# Tuning a minibinder against a four-helix bundle

The target is a four-helix bundle protein from Deltaproteobacteria bacterium RBG_16_71_12, and the sequence here may be one domain of it. Its binding site spans helices and adjoining loops, where a patch of aromatic and aliphatic side chains is bordered by charged ones, many of them positive.

Target sequence: MHHDDTRIYTKSLDLLSLCGDVIERMPPAYAFLSDQLRRASSSVTLNFSEGCGRTSKADRARFFMMARGSAKEVAAILDVGHRFRIVRDDERERGRDLCDHLAAMLYRFH

The starting design is an 86-residue minibinder: LEEIIREFRDNPDDVIDVLAEIMFELFQNRPLSAPAAQQLISALIALVMAENNGDDEDELIEKLEDLLDLLEEVIDDDDDDDDDDD

Modelled complex:
């Protein structure tokens, strides 16, 4: 119920899907970058969902800010991958847009 | 290298671009061990994230020095860690 009502959850799943596509195309030589991307992108959704399950406002805010930090980390990883020419221009652009929106919404609702 | 740190203070984005280019060429031209590649990539991500977040100059330089130390070990040879283990 709550997850269906939030744009944050939908945006975080869109980010997960984009990062999954990027990870699938990464050469094996960059497995460590793909590992970091997988961890950071899933942390956005997982920390947001954990915050939604908390009854304490302070706990909820803490998890939302962790999700926000993970979104900023995803943006940095996509920037690095783009500099390594393994993340396409369109993937970097869309990923940045999703991360910026997620960071703003997570800050607003923490 | 003090010269690189001085340039970083003047224009951090330019230095980060150069270091990323060096790392890109390393990954294309040399077989790196899995731990070495992981350390280099993690250090670059940390530096980029710290700059994007507006962290203090001292924090940025510390992360730059970590990355430079790792690059020196991988590139090797001139004045690194006593040439042990090869």
């Amino acid at each position: 119920m709550h997850h269906d009502d939030t744009r944050i959850y939908t945006k975080s799943l869109d980010l997960l899907s984009l990062c999954g596509d990027v990870i699938e195309r990464m050469p094996p030589a960059y497995a460590f970058l793909s590992d970091q991307l997988r961890r950071a992108s899933s942390s956005v959704t997982l920390n947001f969902s954990e915050g939604c399950g908390r009854t304490s406002k302070a706990d909820r805010a803490r998890f939302f800010m962790m999700a926000r930090g993970s979104a900023k980390e995803v943006a940095a990883i996509l920037d690095v991958g783009h500099r390594f020419r393994i993340v396409r221009d369109d993937e970097r652009e869309r990923g940045r847009d999703l991360c910026d929106h997620l960071a703003a919404m997570l800050y607003r609702f923490h | 290298l003090e010269e690189i740190i001085r340039e970083f203070r003047d224009n951090p984005d330019d230095v980060i671009d150069v270091l990323a280019e060096i790392m890109f060429e390393l990954f294309q031209n040399r077989p790196l061990s899995a731990p070495a590649a992981q350390q280099l990539i993690s250090a670059l991500i940390a530096l980029v994230m710290a700059e994007n977040n507006g962290d203090d100059e001292d924090e940025l330089i510390e992360k730059l020095e970590d990355l430079l130390d790792l690059l020196e070990e991988v590139i090797d040879d001139d004045d690194d860690d006593d040439d042990d283990d090869d």

Every structure and binding effect described here is a computational prediction, not a measurement.

The binder's helix 2 lies against the target's Arg83, Phe84 and Arg85 and reaches its Tyr30. Helix 3 covers the target's Phe32 and the helical face from Lys72 to Val80. Each candidate makes a mutation in the template, meaning the best design so far, and is compared with it.

## The hydrophobic patch under helix 3

In simulations of the complex, the L44A candidate is predicted to bind less favorably than the template. The binder's Leu44 sits in helix 3, resting against the target's Val80 and Phe84. Alanine probably leaves a gap there, but the modelled complex is too uncertain to show its contacts. Leucine stays.

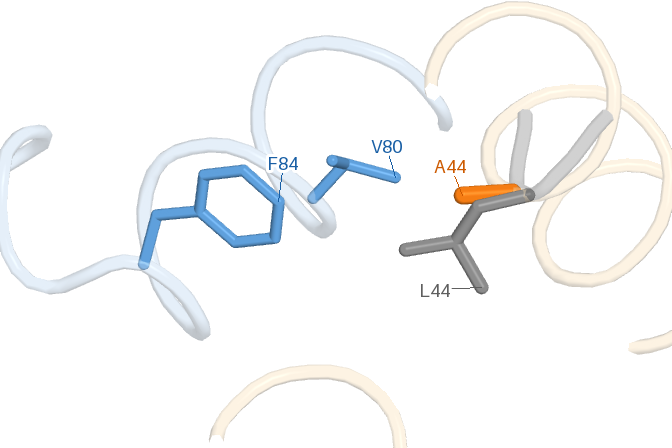
L44A beside the target's Val80 and Phe84, with the old side chain in gray, the new one in orange and target residues in blue. Throughout, dashed lines are the polar contacts of just the one model drawn; only those that persist from model to model count as bonds in the text.

Given L44D, binding is expected to be about the same. Aspartate keeps the contact with the target's Val80 but loses Phe84. It branches at the same carbon as leucine, so filling space beside Val80 may matter more here than being hydrophobic. The template keeps Leu44.

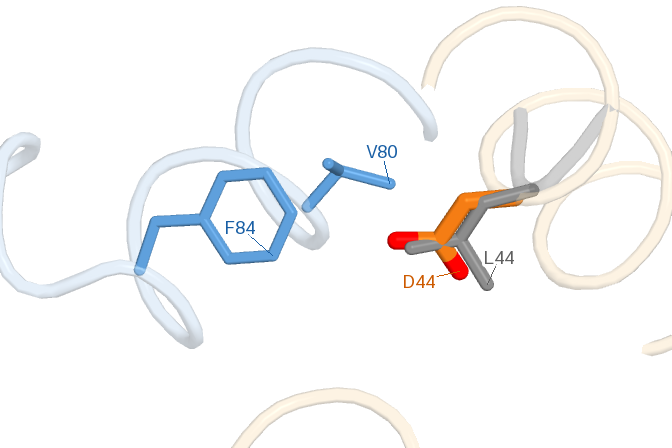
L44D with the target's Val80 and Phe84.

## Around the rim of the site

According to the prediction, the I16R candidate binds worse than the template. In helix 2, the binder's Ile16 leans on the target's Arg83, whose long side chain offers some nonpolar surface. The mutation replaces that packing with neighboring positive charges, which likely repel. It is dropped.

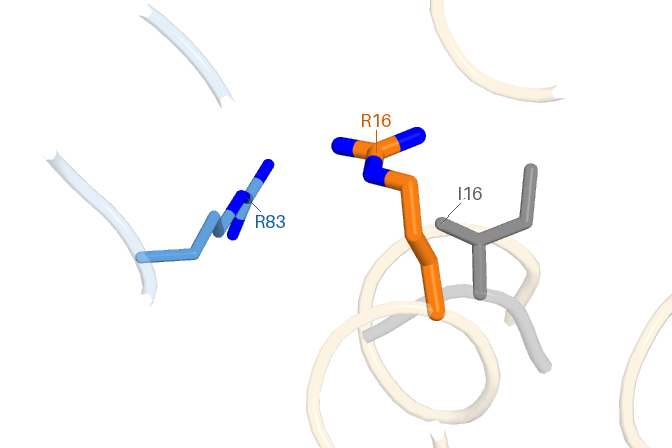
I16R with the target's Arg83.

The Q38W candidate probably binds about as well as the template, by the model's estimate. The binder's Gln38, in helix 3, has no lasting target contact at this stage, whereas tryptophan lies against the target's Phe32 and Gln36. The added contact brings no clear benefit, so glutamine stays.

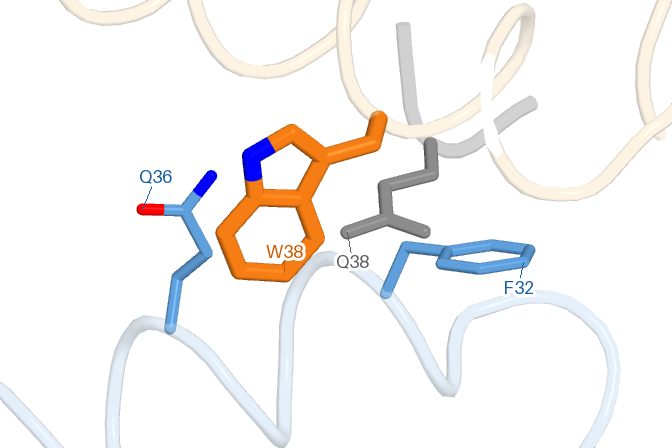
Q38W with the target's Phe32 and Gln36.

The next mutation is N52K, and the binder's predicted grip loosens. Its Asn52, in helix 3, only grazes the target's Ala76 and Asp79. Lysine presses against both and forms a salt bridge with Asp79, but also comes near the target's Arg96, while the binder's Met49 loses contact with the target's Lys72. Repulsion and lost packing may together outweigh the new bridge. Asn52 is retained.

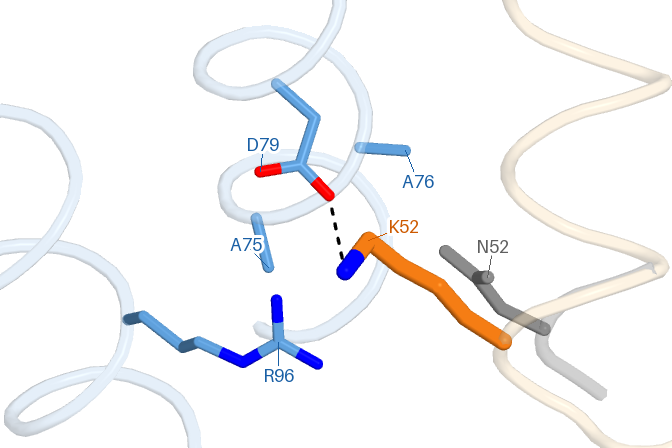
N52K with the target's Ala75, Ala76, Asp79 and Arg96.

## Helix 2 and the target's loops

Once E21S is introduced, the modelled binding is neither clearly tighter nor clearly weaker. The binder's Glu21 forms a salt bridge with the target's Arg85, while the shorter serine finds no stable partner. Exposed salt bridges often contribute little because water competes for both charges, which may be the case here. The template keeps Glu21.

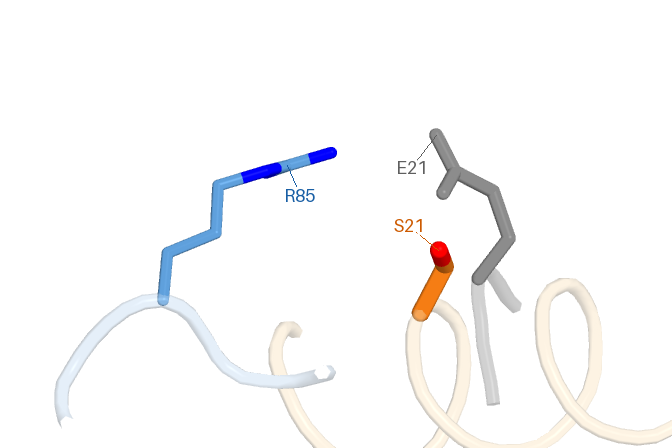
E21S with the target's Arg85.

In the simulated complex, the F24K candidate is predicted to bind more favorably than the template. The binder's Phe24 rests on the target's Phe84 and Arg85, and lysine keeps only the packing against Phe84. The contacts alone do not explain the gain, though a flexible chain with a water-friendly tip may suit this spot better than a rigid ring. F24K enters the template.

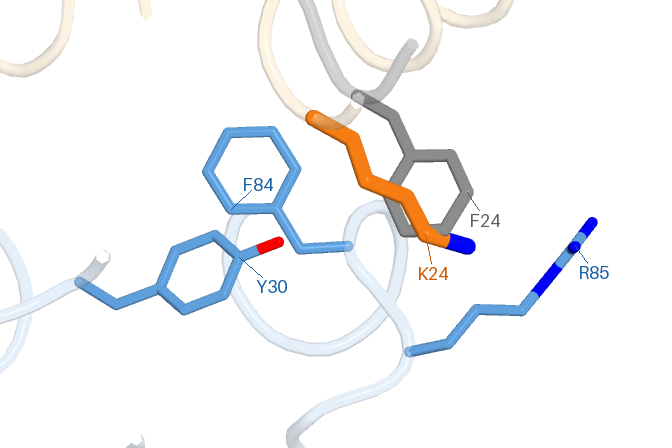
F24K with the target's Tyr30, Phe84 and Arg85.

Given Q28E, the model expects improved binding. The binder's Gln28 already hydrogen-bonds to the target's loop residue Tyr30. Glutamate keeps that bond and also settles against the tyrosine, while the binder's Lys24 gains a hydrogen bond to the backbone of the target's Phe84. A carboxylate is a strong hydrogen-bond acceptor and may help seat this end of helix 2. Q28E is carried forward.

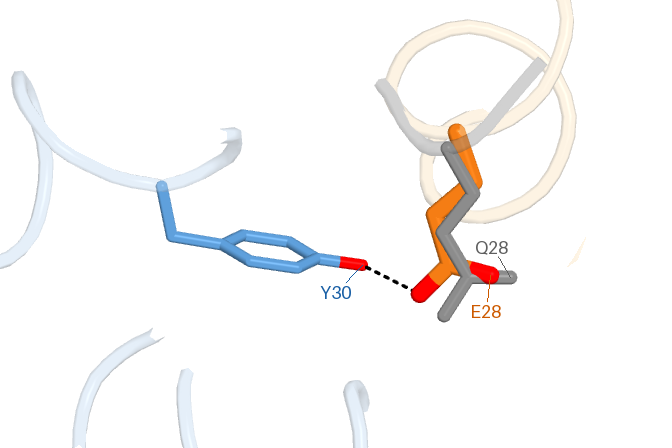
Q28E with the target's Tyr30.

The prediction has the F27I candidate binding better than the template. The binder's Phe27 touches the target's Tyr30 and Phe84, and isoleucine keeps both while adding Ala29. The smaller, branched side chain seems to fit the loop more closely, even though the binder's Ile45 loses contact with the target's Gln36. F27I joins the template.

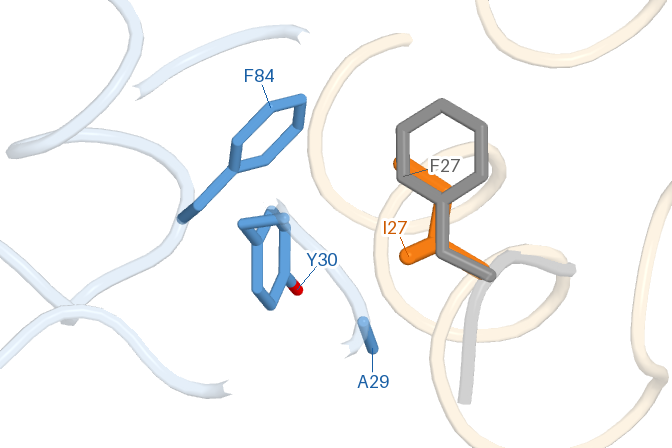
F27I with the target's Ala29, Tyr30 and Phe84.

## The ends of helix 3 and the surface near the target's Arg83

The P35N candidate probably binds about equally well, going by the computation. At the start of the binder's helix 3, neither proline nor asparagine stays in contact with the target, which fits the neutral result. Pro35 remains.

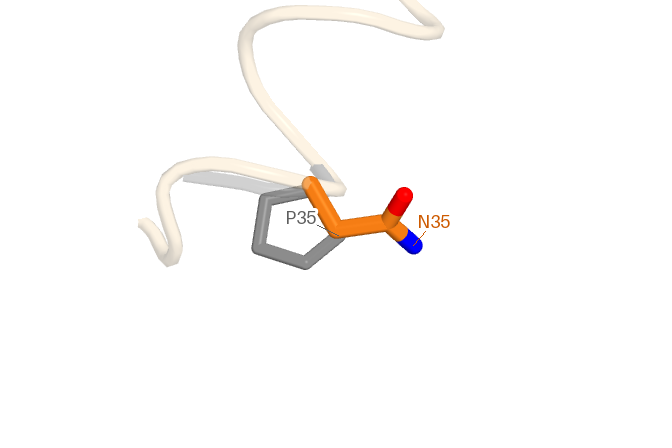
P35N, with no target residue close enough to be drawn.

The binder is next altered by D17F, and its computed hold on the target weakens. Its Asp17, in helix 2, forms a salt bridge with the target's Arg83. Phenylalanine merely brushes that arginine, and the binder's Ala20 loses its packing there too. This bridge may therefore help hold the arginine against the helix. Asp17 stays.

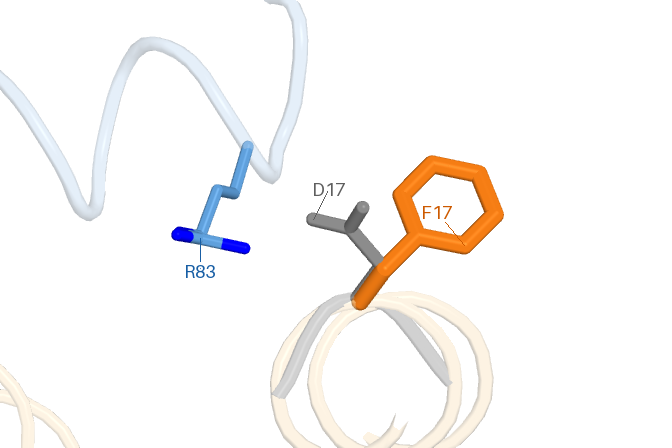
D17F with the target's Arg83.

With N53W in place, the design is predicted to become a weaker binder. Its Asn53, at the far end of helix 3, makes only glancing contact with the target's Lys72, whereas tryptophan lies against that lysine. The contacts give no clear reason for the decline, although a bulky ring could be awkward to accommodate at this edge. The template is unchanged.

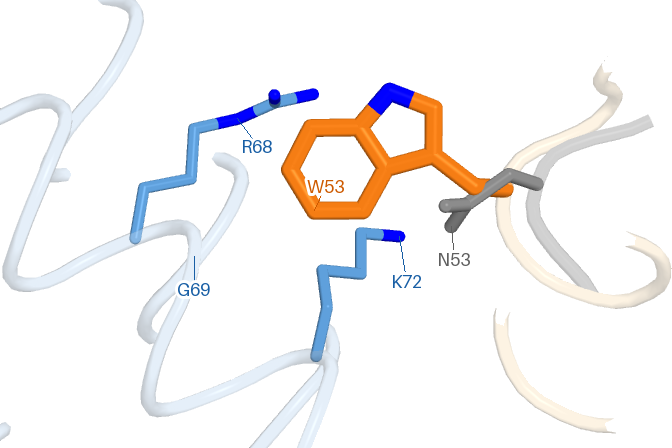
N53W with the target's Arg68, Gly69 and Lys72.

In simulations with the target, the V48K candidate is predicted to bind far less favorably than the template. The binder's Val48, in helix 3, nestles against the target's Ala76, Asp79 and Val80. Lysine touches the same residues but brings its charge close to the target's Arg83, and the binder's Met49 loses contact with the target's Lys72. Repulsion and the cost of forcing a long, charged chain into a snug site are likely causes. Valine is kept.

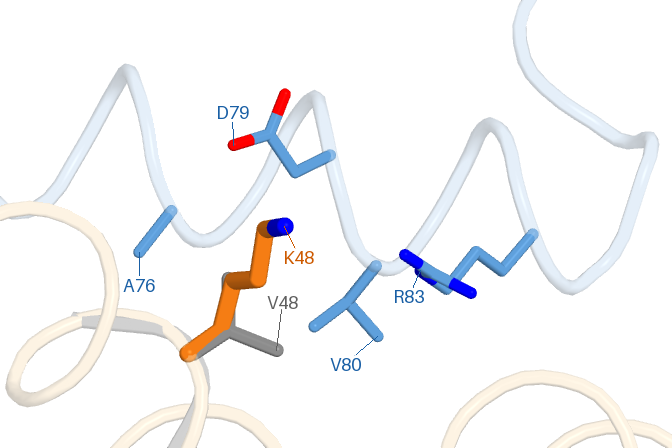
V48K with the target's Ala76, Asp79, Val80 and Arg83.

## The loop contacts again, and helix 4

Given K24R, the expected binding is essentially unaltered. At this helix 2 position, lysine and arginine both rest on the target's Phe84, hydrogen-bond to its backbone and sit near the positive charge of the target's Arg85. Either long, basic side chain appears able to do the job, and the template keeps Lys24.

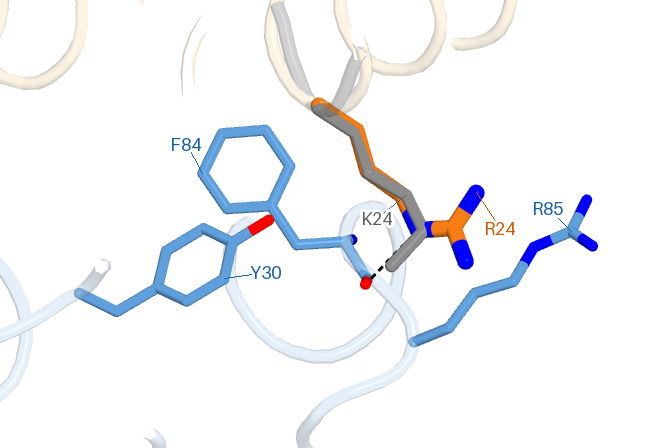
K24R with the target's Tyr30, Phe84 and Arg85.

According to the prediction, the E28Y candidate binds far worse than the template. Tyrosine lies against the target's Ala29 and Tyr30 but lacks the hydrogen bond that the binder's Glu28 makes to Tyr30. Elsewhere, the target's Gln36 gains a hydrogen bond with the binder's Ser42 and packing from its Ile45, which suggests a shifted pose. These additions apparently cannot replace the polar anchor that both glutamine and glutamate provide. Glu28 stays.

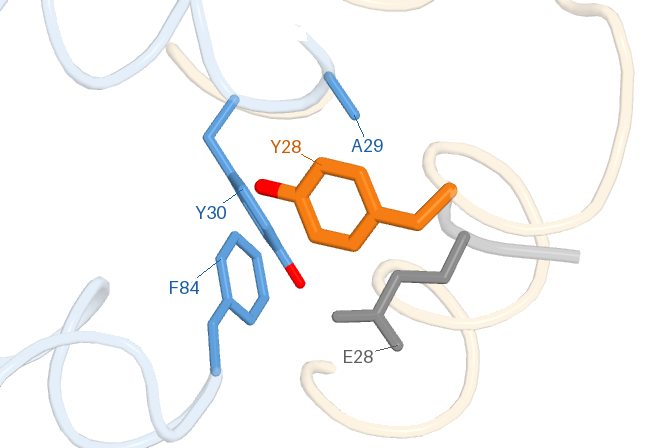
E28Y with the target's Ala29, Tyr30 and Phe84.

The L71I candidate is likely to bind about as well as the template, the model suggests. The position lies in the binder's helix 4, where neither leucine nor isoleucine makes lasting contact with the target. The mutation is not adopted.

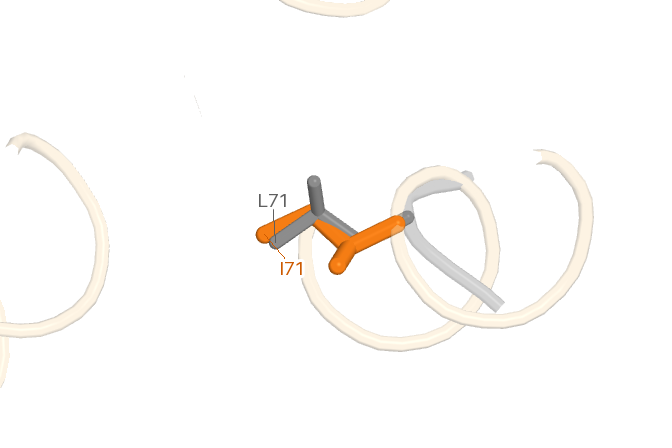
L71I, with no target residue near enough to be shown.

## What this target wants from a binder

The best design carries F24K/F27I/Q28E, all in helix 2. It is predicted to bind far better than the starting design, and its interface is modelled with confidence.

Final sequence: LEEIIREFRDNPDDVIDVLAEIMKELIENRPLSAPAAQQLISALIALVMAENNGDDEDELIEKLEDLLDLLEEVIDDDDDDDDDDD

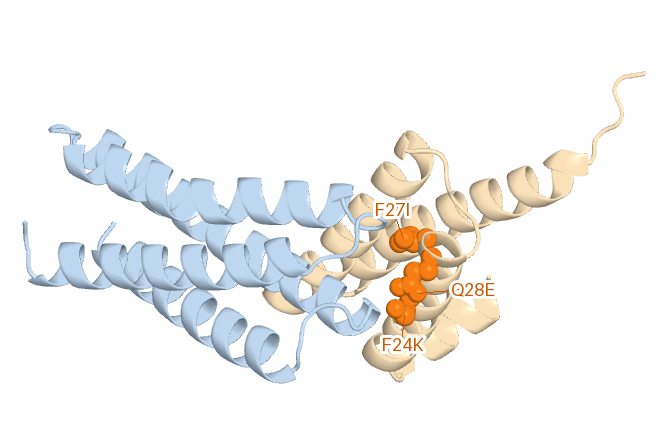
The whole final complex, with the target in pale blue, the binder in pale orange and the side chains of F24K/F27I/Q28E as orange spheres.

Where helix 2 meets the target's Ala29, Tyr30 and Phe84, the predictions favor a long, basic side chain at binder position 24, isoleucine over phenylalanine at 27, and a hydrogen-bonding partner for Tyr30 at 28, with glutamate the best of those tried. Beside the target's Arg83, they favor nonpolar packing from the binder's Ile16 and a negative charge from its Asp17. The salt bridge from the binder's Glu21 appears dispensable.

On helix 3, the modelled interface rests on the binder's hydrophobic Ile41, Leu44, Ile45, Val48 and Met49, though only 44 and 48 are tested. The predictions favor something larger than alanine at 44 and the compact, uncharged valine at 48.

They disfavor positive charge at binder positions 16, 48 and 52, near the target's Arg83 or Arg96, even though position 24 accepts it near Arg85. They also give no reason to add aromatic bulk, which is neutral at binder position 38 and loses to nonaromatic side chains at 17, 24, 27, 28 and 53.